# What a Methyltransferase Surface Asks of a Small Binder

The target is a class I SAM-dependent methyltransferase from Eubacteriales; the sequence shown may be one domain of it. The binder is a 74-residue minibinder made of short helices.

Target: MDLGCGESGYSRELSKRNAAVTAIDCSENSIAYSAKQAEVNGLQIQHYIRNSNDLYGIKNNTFDIVLCSMMLMDCEDFVGTIKEVVRVLKPSGKLFASVLHPCFDGNHDHGIVRQGVGINREVVVKNYFQPTEWEALLPNGTTSVIWRHRTIEDYVKTFIKSGLTIVDINEPRPTKEQAQISTTIAWLQKIPLFLFWELKK

Starting design: MRRFDPEDLKNTLAGRVMFAFFQLVSEGDPSNLRDLSREELRDEFEVFVSVFFPPEQADDLFELFLEFIPEYYS

Predicted complex (target, then binder):
């Protein structure tokens, strides 16, 4: 299941690799686009328009794998979302999730300040324990999303209380070869931007 | 093929990654991109999106990202 799938690029790629795929998003327009793209490509993808905390009509213990790629920080009802994920996972089913790294999420006005230049740039973290929301903009200056800061503790306690076991975490960073592209990319070997979770029901 | 409307992009994985990339390279201010050539920006963008996307999608995603940048890159 690809939860919060948007236009469903992941769902189409998985279906081309012979996975049985269900794509879910709250946006009717995104689901309509995804369904059209699946039809044009001759792919068999099941689509639902649902809130992530209310997957009505989807049975318990249905999926081997659930993906939550860069969507959990969008969720107003994070706990309710994880409860629905656990409900629809099969016993021993897996959740793979990615989020903005809670230690380094936010912007100048909301949580972090970047100081200095080049490879020696430093990050100052402010108010880590305050639950905050912040607006992330596209470069056009008008399109935005609301992202929500949650602590590592908020994530871990929610996963454990919902009956998930933490199998692994990953903090992806550029390779040594990629770091040679620029001082910005080299700096990302020191400061993680993303946190990946592998969890099991 | 029509690319996503800006408002629909915010609900996609590609859009969420582009928001994160823009915050990284500009701190939310498009004028801070002036110090990078288009090629330099593309090379950084490719590394960044490789966390989530296979390398064959990088060019299409970069062209989509450029549609939202002020005219000095278009």
């Amino acid at each position: 299941m690809d939860l919060g799938c948007g236009e469903s690029g992941y769902s189409r790629e998985l279906s081309k690799r012979n996975a049985a795929v269900t794509a879910i998003d709250c946006s009717e327009n995104s689901i309509a686009y995804s369904a059209k793209q699946a039809e044009v490509n001759g792919l068999q993808i099941q689509h639902y328009i649902r809130n992530s905390n209310d997957l009505y009509g989807i049975k318990n213990n249905t999926f081997d794998i659930v993906l939550c790629s860069m969507m959990l920080m969008d969720c107003e009802d994070f706990v309710g979302t994880i409860k629905e994920v656990v409900r629809v996972l099969k016993p021993s089913g897996k959740l793979f999730a990615s989020v903005l790294h809670p230690c380094f999420d936010g912007n100048h006005d909301h949580g972090i300040v970047r100081q200095g230049v080049g490879i020696n740039r430093e990050v100052v973290v402010k108010n880590y324990f305050q639950p905050t929301e912040w607006e992330a903009l596209l470069p056009n200056g008008t399109t935005s999303v609301i992202w929500r800061h949650r602590t590592i503790e908020d994530y871990v306690k929610t996963f454990i209380k919902s009956g998930l076991t933490i199998v692994d975490i990953n903090e992806p960073r550029p390779t040594k070869e990629q770091a040679q592209i620029s001082t910005t990319i080299a700096w990302l070997q020191k400061i993680p931007l993303f946190l990946f979770w592998e969890l099991k029901k | 093929m029509r690319r996503f409307d800006p408002e629909d992009l915010k609900n996609t994985l590609a859009g969420r990654v582009m928001f994160a990339f823009f915050q990284l390279v500009s701190e939310g201010d498009p004028s801070n991109l002036r110090d990078l050539s288009r090629e330099e920006l593309r090379d950084e963008f490719e590394v960044f999106v490789s966390v989530f996307f296979p390398p064959e999608q990088a060019d299409d995603l970069f062209e989509l990202f450029l549609e939202f940048i002020p005219e000095y890159y278009s």

In the starting model, binder helix 2 lies along the middle of the site. Its Arg16 reaches the target's Asp74, and its Phe19 sits in a mostly nonpolar patch that includes Leu137, Leu138 and Trp147. Helix 4 lines up Glu44, Val47, Phe48, Val51 and Phe52 against target residues such as Ser182, Ile185 and Phe194. Helix 5 lays Phe65, Phe68 and Ile69 on the target's Pro139.

Every structure and every outcome here is a computer prediction; nothing has been measured in the laboratory. Each mutant is compared with the parent, meaning the best design so far, and replaces it only if it is predicted to be better.

## 1. Asn11Gln + Arg16Tyr + Phe19Tyr

Q: What happens when helix 1 takes Asn11Gln while helix 2 takes Arg16Tyr and Phe19Tyr?

A: Predicted affinity decreases sharply, so the starting design stays the parent. The model finds no reliable placement for this mutant, leaving no new contacts to read. In the parent, Arg16 forms a salt bridge with the target's Asp74 and Phe19 packs among Ala136, Leu138 and Trp147, while Asn11 makes only glancing contacts. Losing the positive charge opposite Asp74 probably hurts, but the three substitutions cannot be separated.

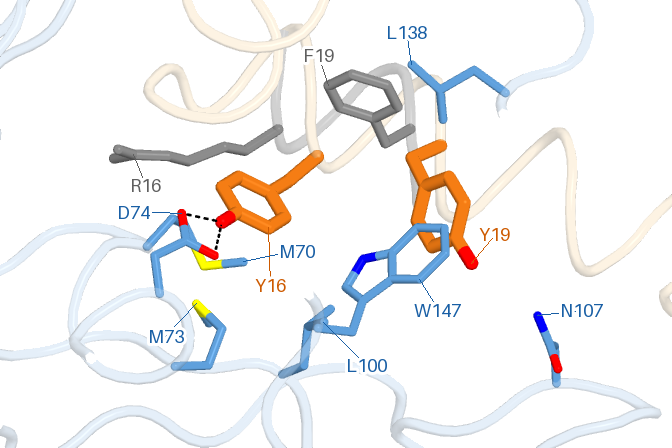
Arg16Tyr and Phe19Tyr, with the old side chains in gray, the new ones in orange and target residues including Asp74, Leu138 and Trp147 in blue. Each close-up shows one of several predicted models, with close polar atoms joined by dashes; the text follows the consensus of the predictions, so the two can differ.

## 2. Arg16Pro + Phe19Glu

Q: How does the parent respond to Arg16Pro and Phe19Glu, both in helix 2?

A: This mutant underperforms in silico by a wide margin, and the parent is kept. Again the binder has no dependable position on the target. The substitutions remove Arg16's salt bridge to Asp74 and put a negative charge where Phe19 meets the target's Leu137, Leu138 and Trp147. A charged side chain is likely a poor match for that nonpolar patch, though either change could be responsible.

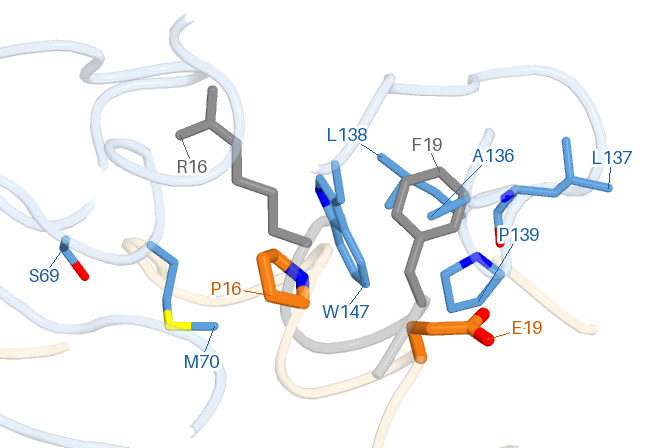
Phe19Glu and Arg16Pro, near target residues Met70, Leu137, Leu138 and Trp147.

## 3. Phe52Gln

Q: Can a polar side chain stand in for an aromatic one in helix 4, through Phe52Gln?

A: The calculation disfavors it: a plain predicted loss, with the parent unchanged. Phe52 packs on the target's Met70, Phe194 and Phe196, and its backbone hydrogen-bonds to Tyr10. Gln52 keeps only Phe196. Elsewhere, Phe19 loses its packing on Thr143 and Ser144. Glutamine is polar and not aromatic, which probably makes it a weaker partner for these mostly nonpolar neighbors.

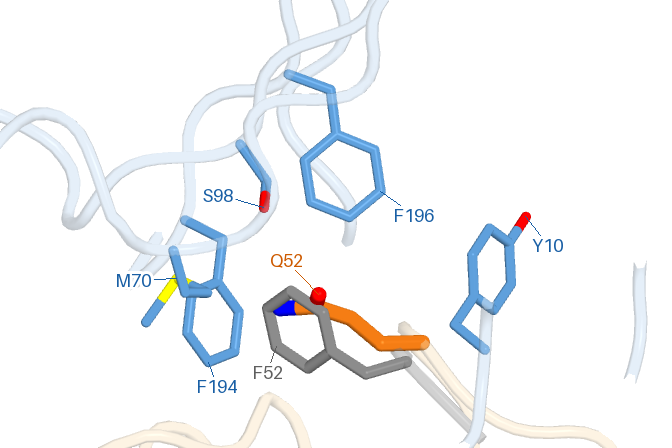
Phe52Gln, with target residues Tyr10, Met70, Phe194 and Phe196.

## 4. Thr12Ser

Q: What does the small trim Thr12Ser do in the loop between helices 1 and 2?

A: Predicted affinity is essentially unchanged, and the parent remains in place. Thr12 packs on the target's Gly6 and Glu7; Ser12 retains Glu7 alone. Meanwhile Arg16 adds packing on Asp74. Serine is threonine without one methyl group, so a small effect seems reasonable.

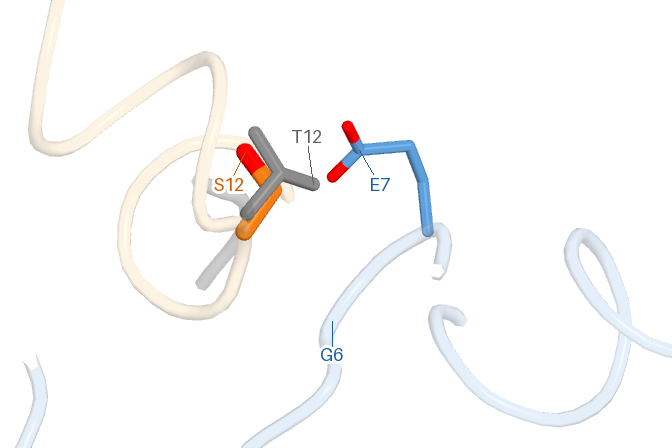
Thr12Ser, beside target residues Gly6 and Glu7.

## 5. Lys10Arg + Glu27Asp

Q: Does it matter if two charged residues keep their sign but change shape, as in Lys10Arg in helix 1 and Glu27Asp in the loop after helix 2?

A: Hardly at all: the mutant scores level with the parent, which is retained. Lys10 only grazes the target's Ser144 and Val145, whereas Arg10 packs on both. Glu27 grazes Arg114, while Asp27 forms salt bridges with Arg114 and Arg121 and a backbone hydrogen bond to His108. The contacts do not explain why these additions bring no predicted gain.

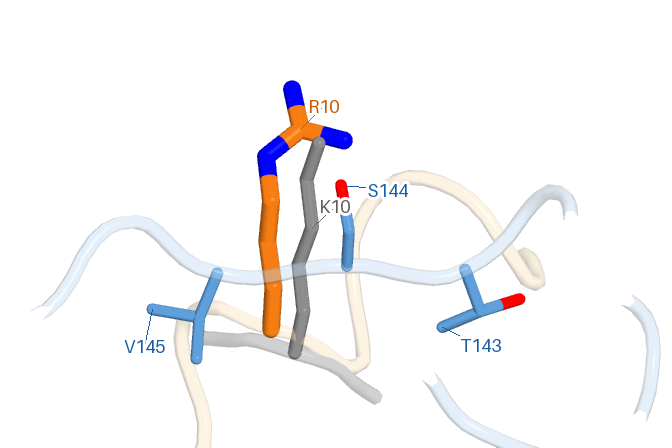
Lys10Arg, near target residues Thr143, Ser144 and Val145.

## 6. Asp8Val + Arg16Lys

Q: What if Asp8Val removes a charge from helix 1 while Arg16Lys preserves one in helix 2?

A: The pair outperforms the parent in silico and becomes the new parent. Lys16 keeps the salt bridge with the target's Asp74 and the side-chain hydrogen bond to the backbone of Met70. It gives up Gly4 and Met71 but packs on Trp147. Val8 merely brushes Asn29 and Ser30, where Asp8 had packed on Asn29. Lysine's positive charge plausibly preserves what matters at position 16, but the source of the gain cannot be assigned to either substitution.

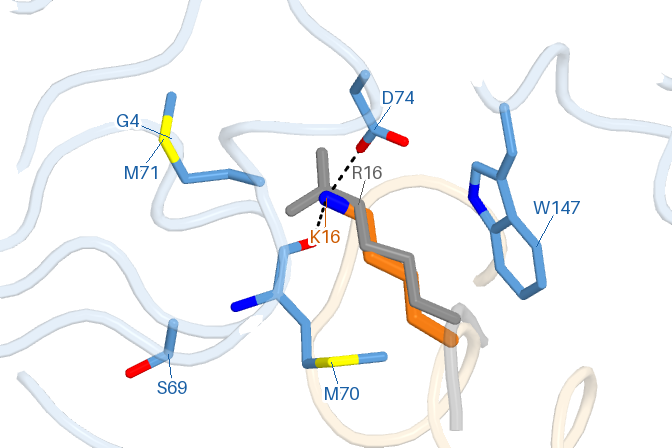
Arg16Lys, with target residues Met70, Asp74 and Trp147.

## 7. Phe65Lys

Q: How does helix 5 fare when Phe65Lys swaps an aromatic ring for a charged chain?

A: A large predicted loss follows, so the mutant is set aside. Phe65 packs on the target's Pro139; Lys65 has no lasting contact with the target. Leu24 also loses Leu193. New contacts appear in helix 4, including a hydrogen bond from Ser50 to Gln178, but they do not make up the difference. The likely reason is that a charged lysine is a poor replacement for a nonpolar ring against proline.

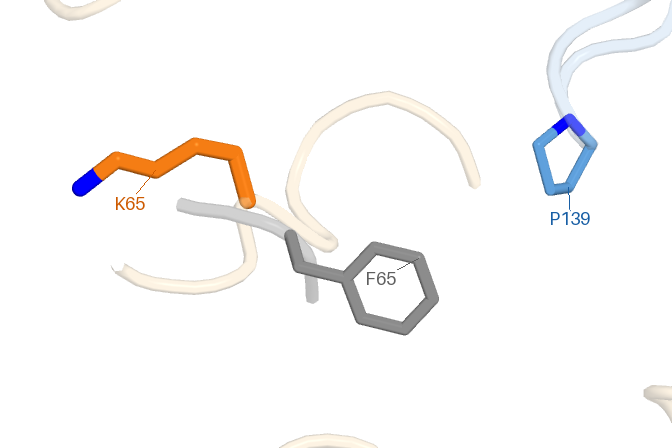
Phe65Lys, at the target's Pro139.

## 8. Leu13Pro + Ser31Asp + Glu44Gln

Q: Can the parent absorb Leu13Pro in helix 2, Ser31Asp in helix 3 and Glu44Gln in helix 4 together?

A: Yes, with no meaningful change in predicted affinity, though the parent is not replaced. Pro13 still packs on the target's Tyr10 and Ser69 but loses Met70. Position 31 has no steady target contact before or after. Gln44 retains the hydrogen bond to Ser182, exchanging packing on Thr184 for Ile181. Both glutamate and glutamine can hydrogen-bond, which may be why losing the charge costs little here.

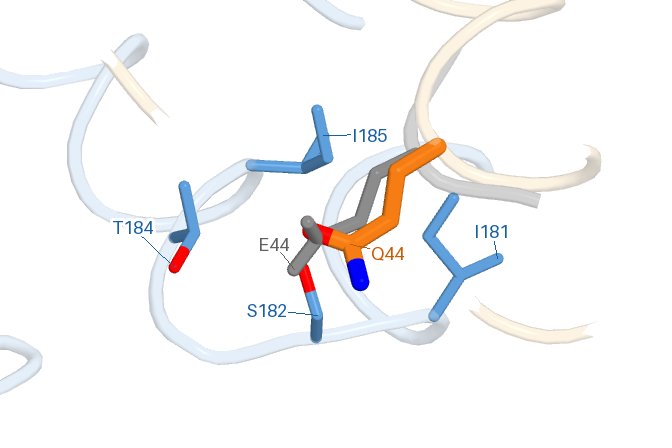
Glu44Gln, with target residues Ile181, Ser182, Thr184 and Ile185.

## 9. Glu44Ala

Q: What if the side chain at position 44 is cut back to a methyl group, by Glu44Ala alone?

A: Predicted affinity decreases plainly, and the parent holds. Glu44 hydrogen-bonds to the target's Ser182 and packs on Ser182, Thr184 and Ile185. Ala44 touches only Ile185. Extra packing of the binder's Glu27 on Arg121 does not compensate. Alanine's side chain cannot hydrogen-bond, which is the probable cost.

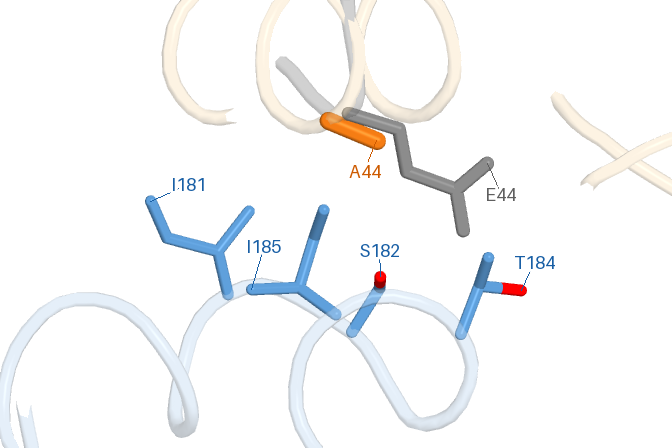
Glu44Ala, beside target residues Ser182, Thr184 and Ile185.

## 10. Phe68Tyr

Q: Does adding a hydroxyl to an aromatic ring in helix 5, by Phe68Tyr, alter the prediction?

A: The two designs are practically tied, and the parent carries on. Phe68 packs on the target's Leu138 and Pro139 and shares a backbone-to-backbone hydrogen bond with Asn140. Tyr68 packs on Pro139 and Asn140, without Leu138 or that hydrogen bond. Keeping an aromatic ring against Pro139 may be what limits the damage.

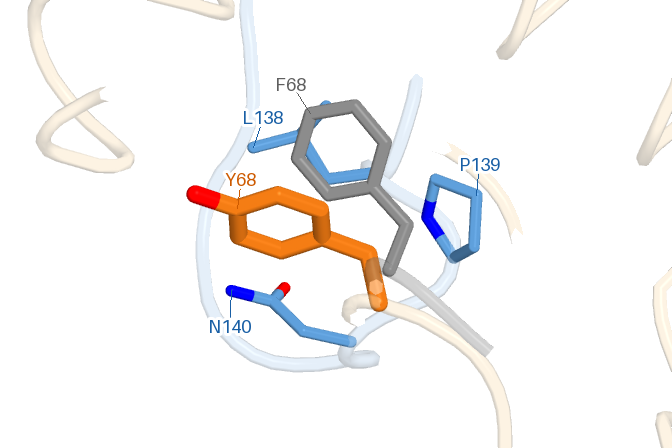
Phe68Tyr, with target residues Leu138, Pro139 and Asn140.

## 11. Phe22Lys + Asp43Ile + Phe52Met

Q: What becomes of the binder when Phe22Lys in helix 2 joins Asp43Ile and Phe52Met in helix 4?

A: The calculation strongly disfavors this mutant, and the parent stands. No trustworthy binding arrangement emerges. In the parent, Phe22 packs on the target's Pro139, Asp43 grazes Ile181, and Phe52 packs on Met70, Phe194 and Phe196. A charged lysine in place of Phe22 is a plausible problem, but the result belongs to all three substitutions together.

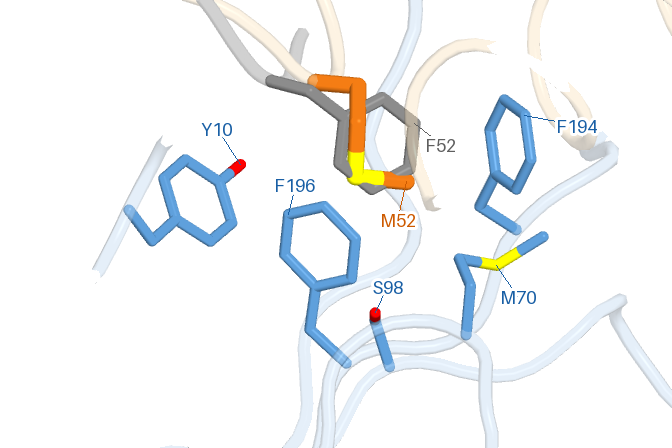
Phe52Met, near target residues Tyr10, Met70, Phe194 and Phe196.

## 12. Phe53Ile

Q: How much does Phe53Ile matter, in the loop just after helix 4?

A: A great deal, according to the calculation: predicted affinity drops heavily, and the parent is kept. Yet neither Phe53 nor Ile53 has a steady contact with the target in this comparison. The contacts therefore do not explain the loss.

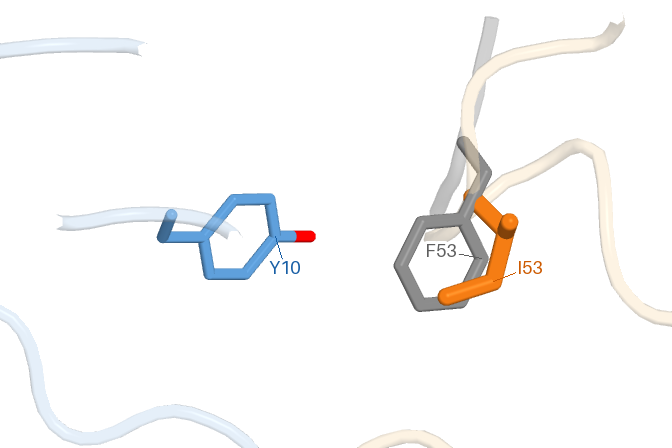
Phe53Ile, shown with the target's Tyr10.

## 13. Lys10Ala + Thr12Ser + Glu27Asp

Q: What if Lys10Ala shortens a helix 1 side chain, alongside Thr12Ser and Glu27Asp in the loops?

A: Predicted affinity increases, and this mutant takes over as the parent. Lys10 packs on the target's Thr143 and hydrogen-bonds to the backbone of Ser144; Ala10 packs on Leu138 instead. Ser12 keeps Glu7, and Asp27 keeps the salt bridge with Arg121. Nearby, Val8 now packs on Asn29 and Ser30, and Asn11 hydrogen-bonds to Asp25. Those additions may outweigh the lost contacts, which include Leu24 on Leu193, but the gain belongs to the trio.

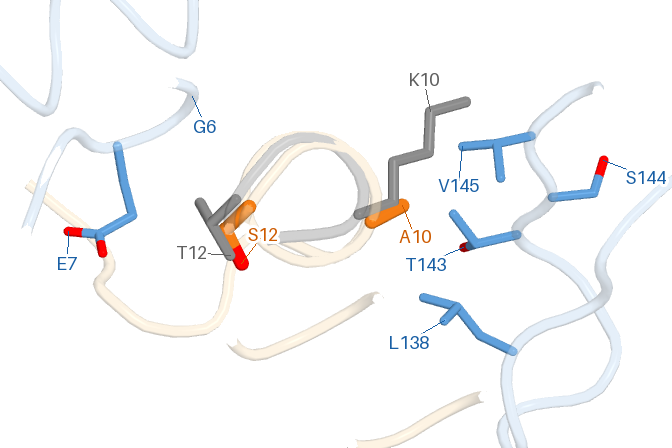
Lys10Ala and Thr12Ser, with target residues Glu7, Leu138, Thr143 and Ser144.

## 14. Phe19Ile

Q: Can an aliphatic side chain replace the ring at the center of helix 2, through Phe19Ile?

A: The calculation favors it, a clear predicted gain that makes this mutant the parent. Ile19 packs on the same four target residues as Phe19: Ala136, Leu137, Leu138 and Trp147. Elsewhere, Leu9 gains Leu138, Leu24 gains Leu193 and Phe65 gains Pro139. Isoleucine is smaller but still nonpolar, so it plausibly suits this patch; the unchanged contacts at position 19 do not themselves account for the improvement.

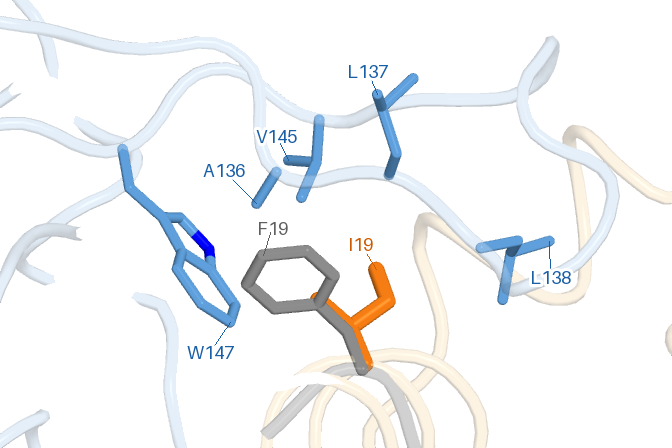
Phe19Ile, among target residues Ala136, Leu137, Leu138 and Trp147.

## 15. Arg2Tyr + Lys16Tyr + Val47Ile

Q: What do Arg2Tyr near the start of the chain, Lys16Tyr in helix 2 and Val47Ile in helix 4 do together?

A: They bring a large predicted loss, leaving the parent untouched. Tyr16 hydrogen-bonds to the target's Asp74 and Trp147 and packs on Leu100, but the salt bridge to Asp74 is gone. Tyr2 loses glancing contact with Tyr33 and Gln37. Ile47 retains Ile181 and Ile185 but drops Pro174 and Gln178. Missing positive charge at position 16 is a likely contributor, though not an isolated one.

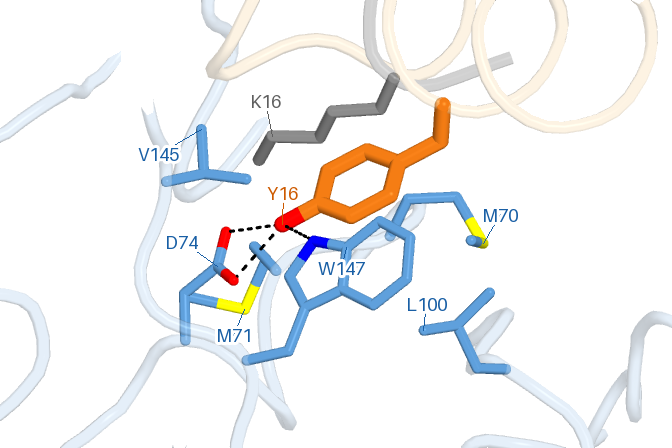
Lys16Tyr, with target residues Met70, Asp74, Leu100 and Trp147.

## 16. Val17Asn

Q: Is a helix 2 position with no steady target contact free to become polar, as in Val17Asn?

A: Not according to the prediction: the mutant underperforms plainly, and the parent remains. Asn17 just grazes the target's Phe194. Meanwhile, the binder's Asn11 loses hydrogen bonds to Asp25 and Ser30, and Leu13 loses Ser69. Polar asparagine may be a poor fit beside phenylalanine, but these contacts offer only a partial explanation.

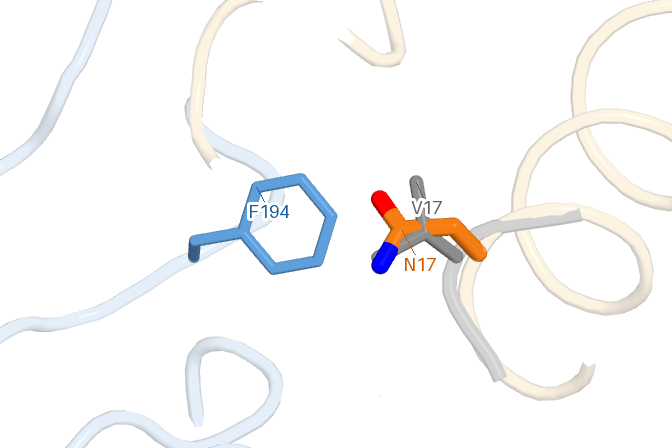
Val17Asn, near the target's Phe194.

## 17. Gln23Ser + Ile69Val

Q: What follows from trimming two side chains, Gln23Ser in helix 2 and Ile69Val in helix 5?

A: Almost nothing changes in predicted affinity, and the parent stays. Residue 23 hydrogen-bonds to the target's Arg114 through its backbone, and Ser23 still does so. Val69, like Ile69, packs on Pro139. Leu24 loses Leu193 and Val47 loses Ile181, with little apparent cost. Keeping a nonpolar residue at position 69 probably helps.

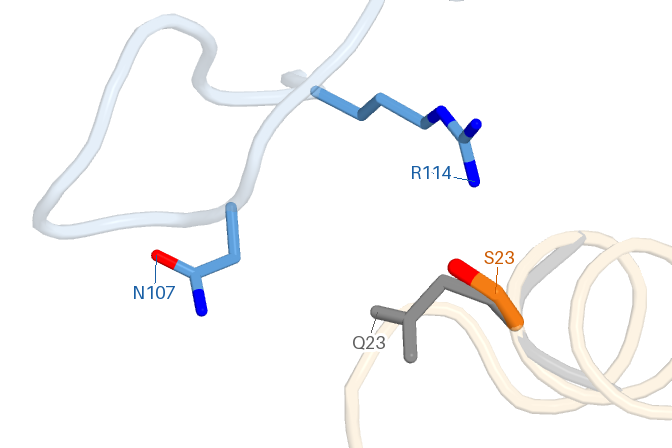
Gln23Ser, with target residues Asn107 and Arg114.

## 18. Leu9Val + Ala10Leu + Lys16Ala

Q: Can more nonpolar surface in helix 1 accompany the loss of a charge in helix 2, with Leu9Val, Ala10Leu and Lys16Ala?

A: The combination shows a plain predicted loss, so the parent survives. Leu10 packs on the target's Leu138, Thr143, Ser144 and Val145, more than Ala10 reaches. But Val9 only brushes Leu138, and Ala16 has neither the salt bridge to Asp74 nor the hydrogen bond to Met70's backbone. The missing charge is a reasonable suspect, although the substitutions are not tested separately.

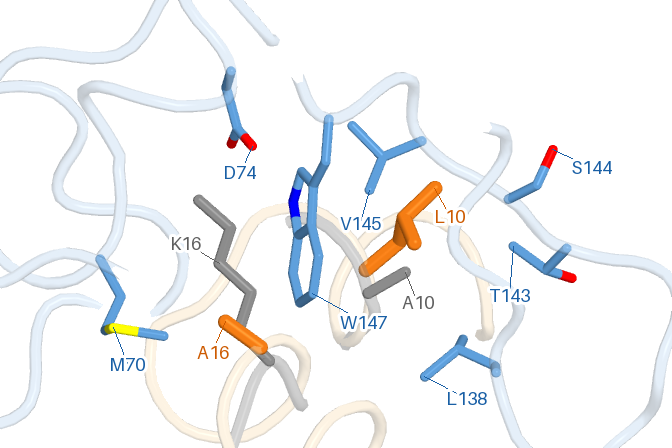
Ala10Leu and Lys16Ala, near target residues Met70, Asp74, Leu138 and Ser144.

## The final design

The best design overall is the mutant from trial 14. It carries Asp8Val, Lys10Ala, Thr12Ser, Arg16Lys, Phe19Ile and Glu27Asp, and shows a large predicted gain over the start.

Final design: MRRFDPEVLANSLAGKVMIAFFQLVSDGDPSNLRDLSREELRDEFEVFVSVFFPPEQADDLFELFLEFIPEYYS

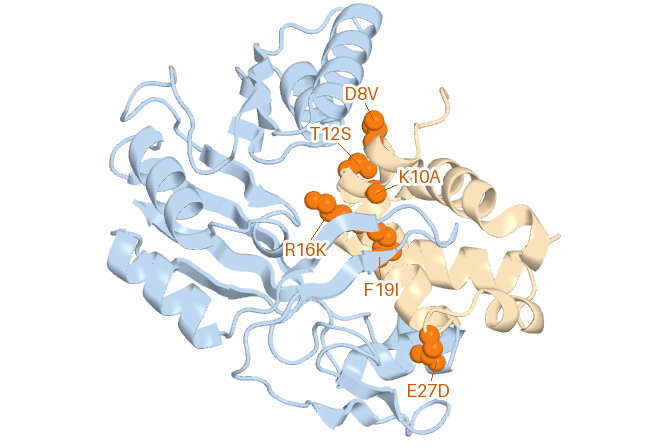
The whole final complex, with the target in pale blue, the binder in pale orange and the side chains that differ from the start as orange spheres.

## What this target wants from a binder

The predictions favor a positively charged side chain at position 16, facing the target's Asp74. Arginine and lysine both serve in strong parents, while every mutant with tyrosine, proline or alanine there loses ground, always alongside other changes.

Position 19 calls for a nonpolar side chain against Leu137, Leu138 and Trp147. Isoleucine improves on phenylalanine when tested alone; tyrosine and glutamate appear only in failing combinations.

In helix 4, position 52 favors phenylalanine near Met70, Phe194 and Phe196. Position 44 wants a side chain that can hydrogen-bond to Ser182: alanine loses ground alone, while glutamine is tolerated in a combination.

Around Pro139, the predictions favor an aromatic residue at position 65 over lysine. Position 68 accepts phenylalanine or tyrosine, and position 69 appears to accept isoleucine or valine. Lysine at position 22 is best treated with caution, since it was tried only in a group.

Smaller adjustments suit the edges. Serine at position 12 is neutral alone, and aspartate at position 27 can pair with Arg121. Valine at position 8 and alanine at position 10 belong to improved combinations, so their own shares remain unknown.

Finally, sparse contact does not mean freedom to change. The predictions disfavor Phe53Ile and Val17Asn, even though neither parent residue holds a steady contact with the target when tested.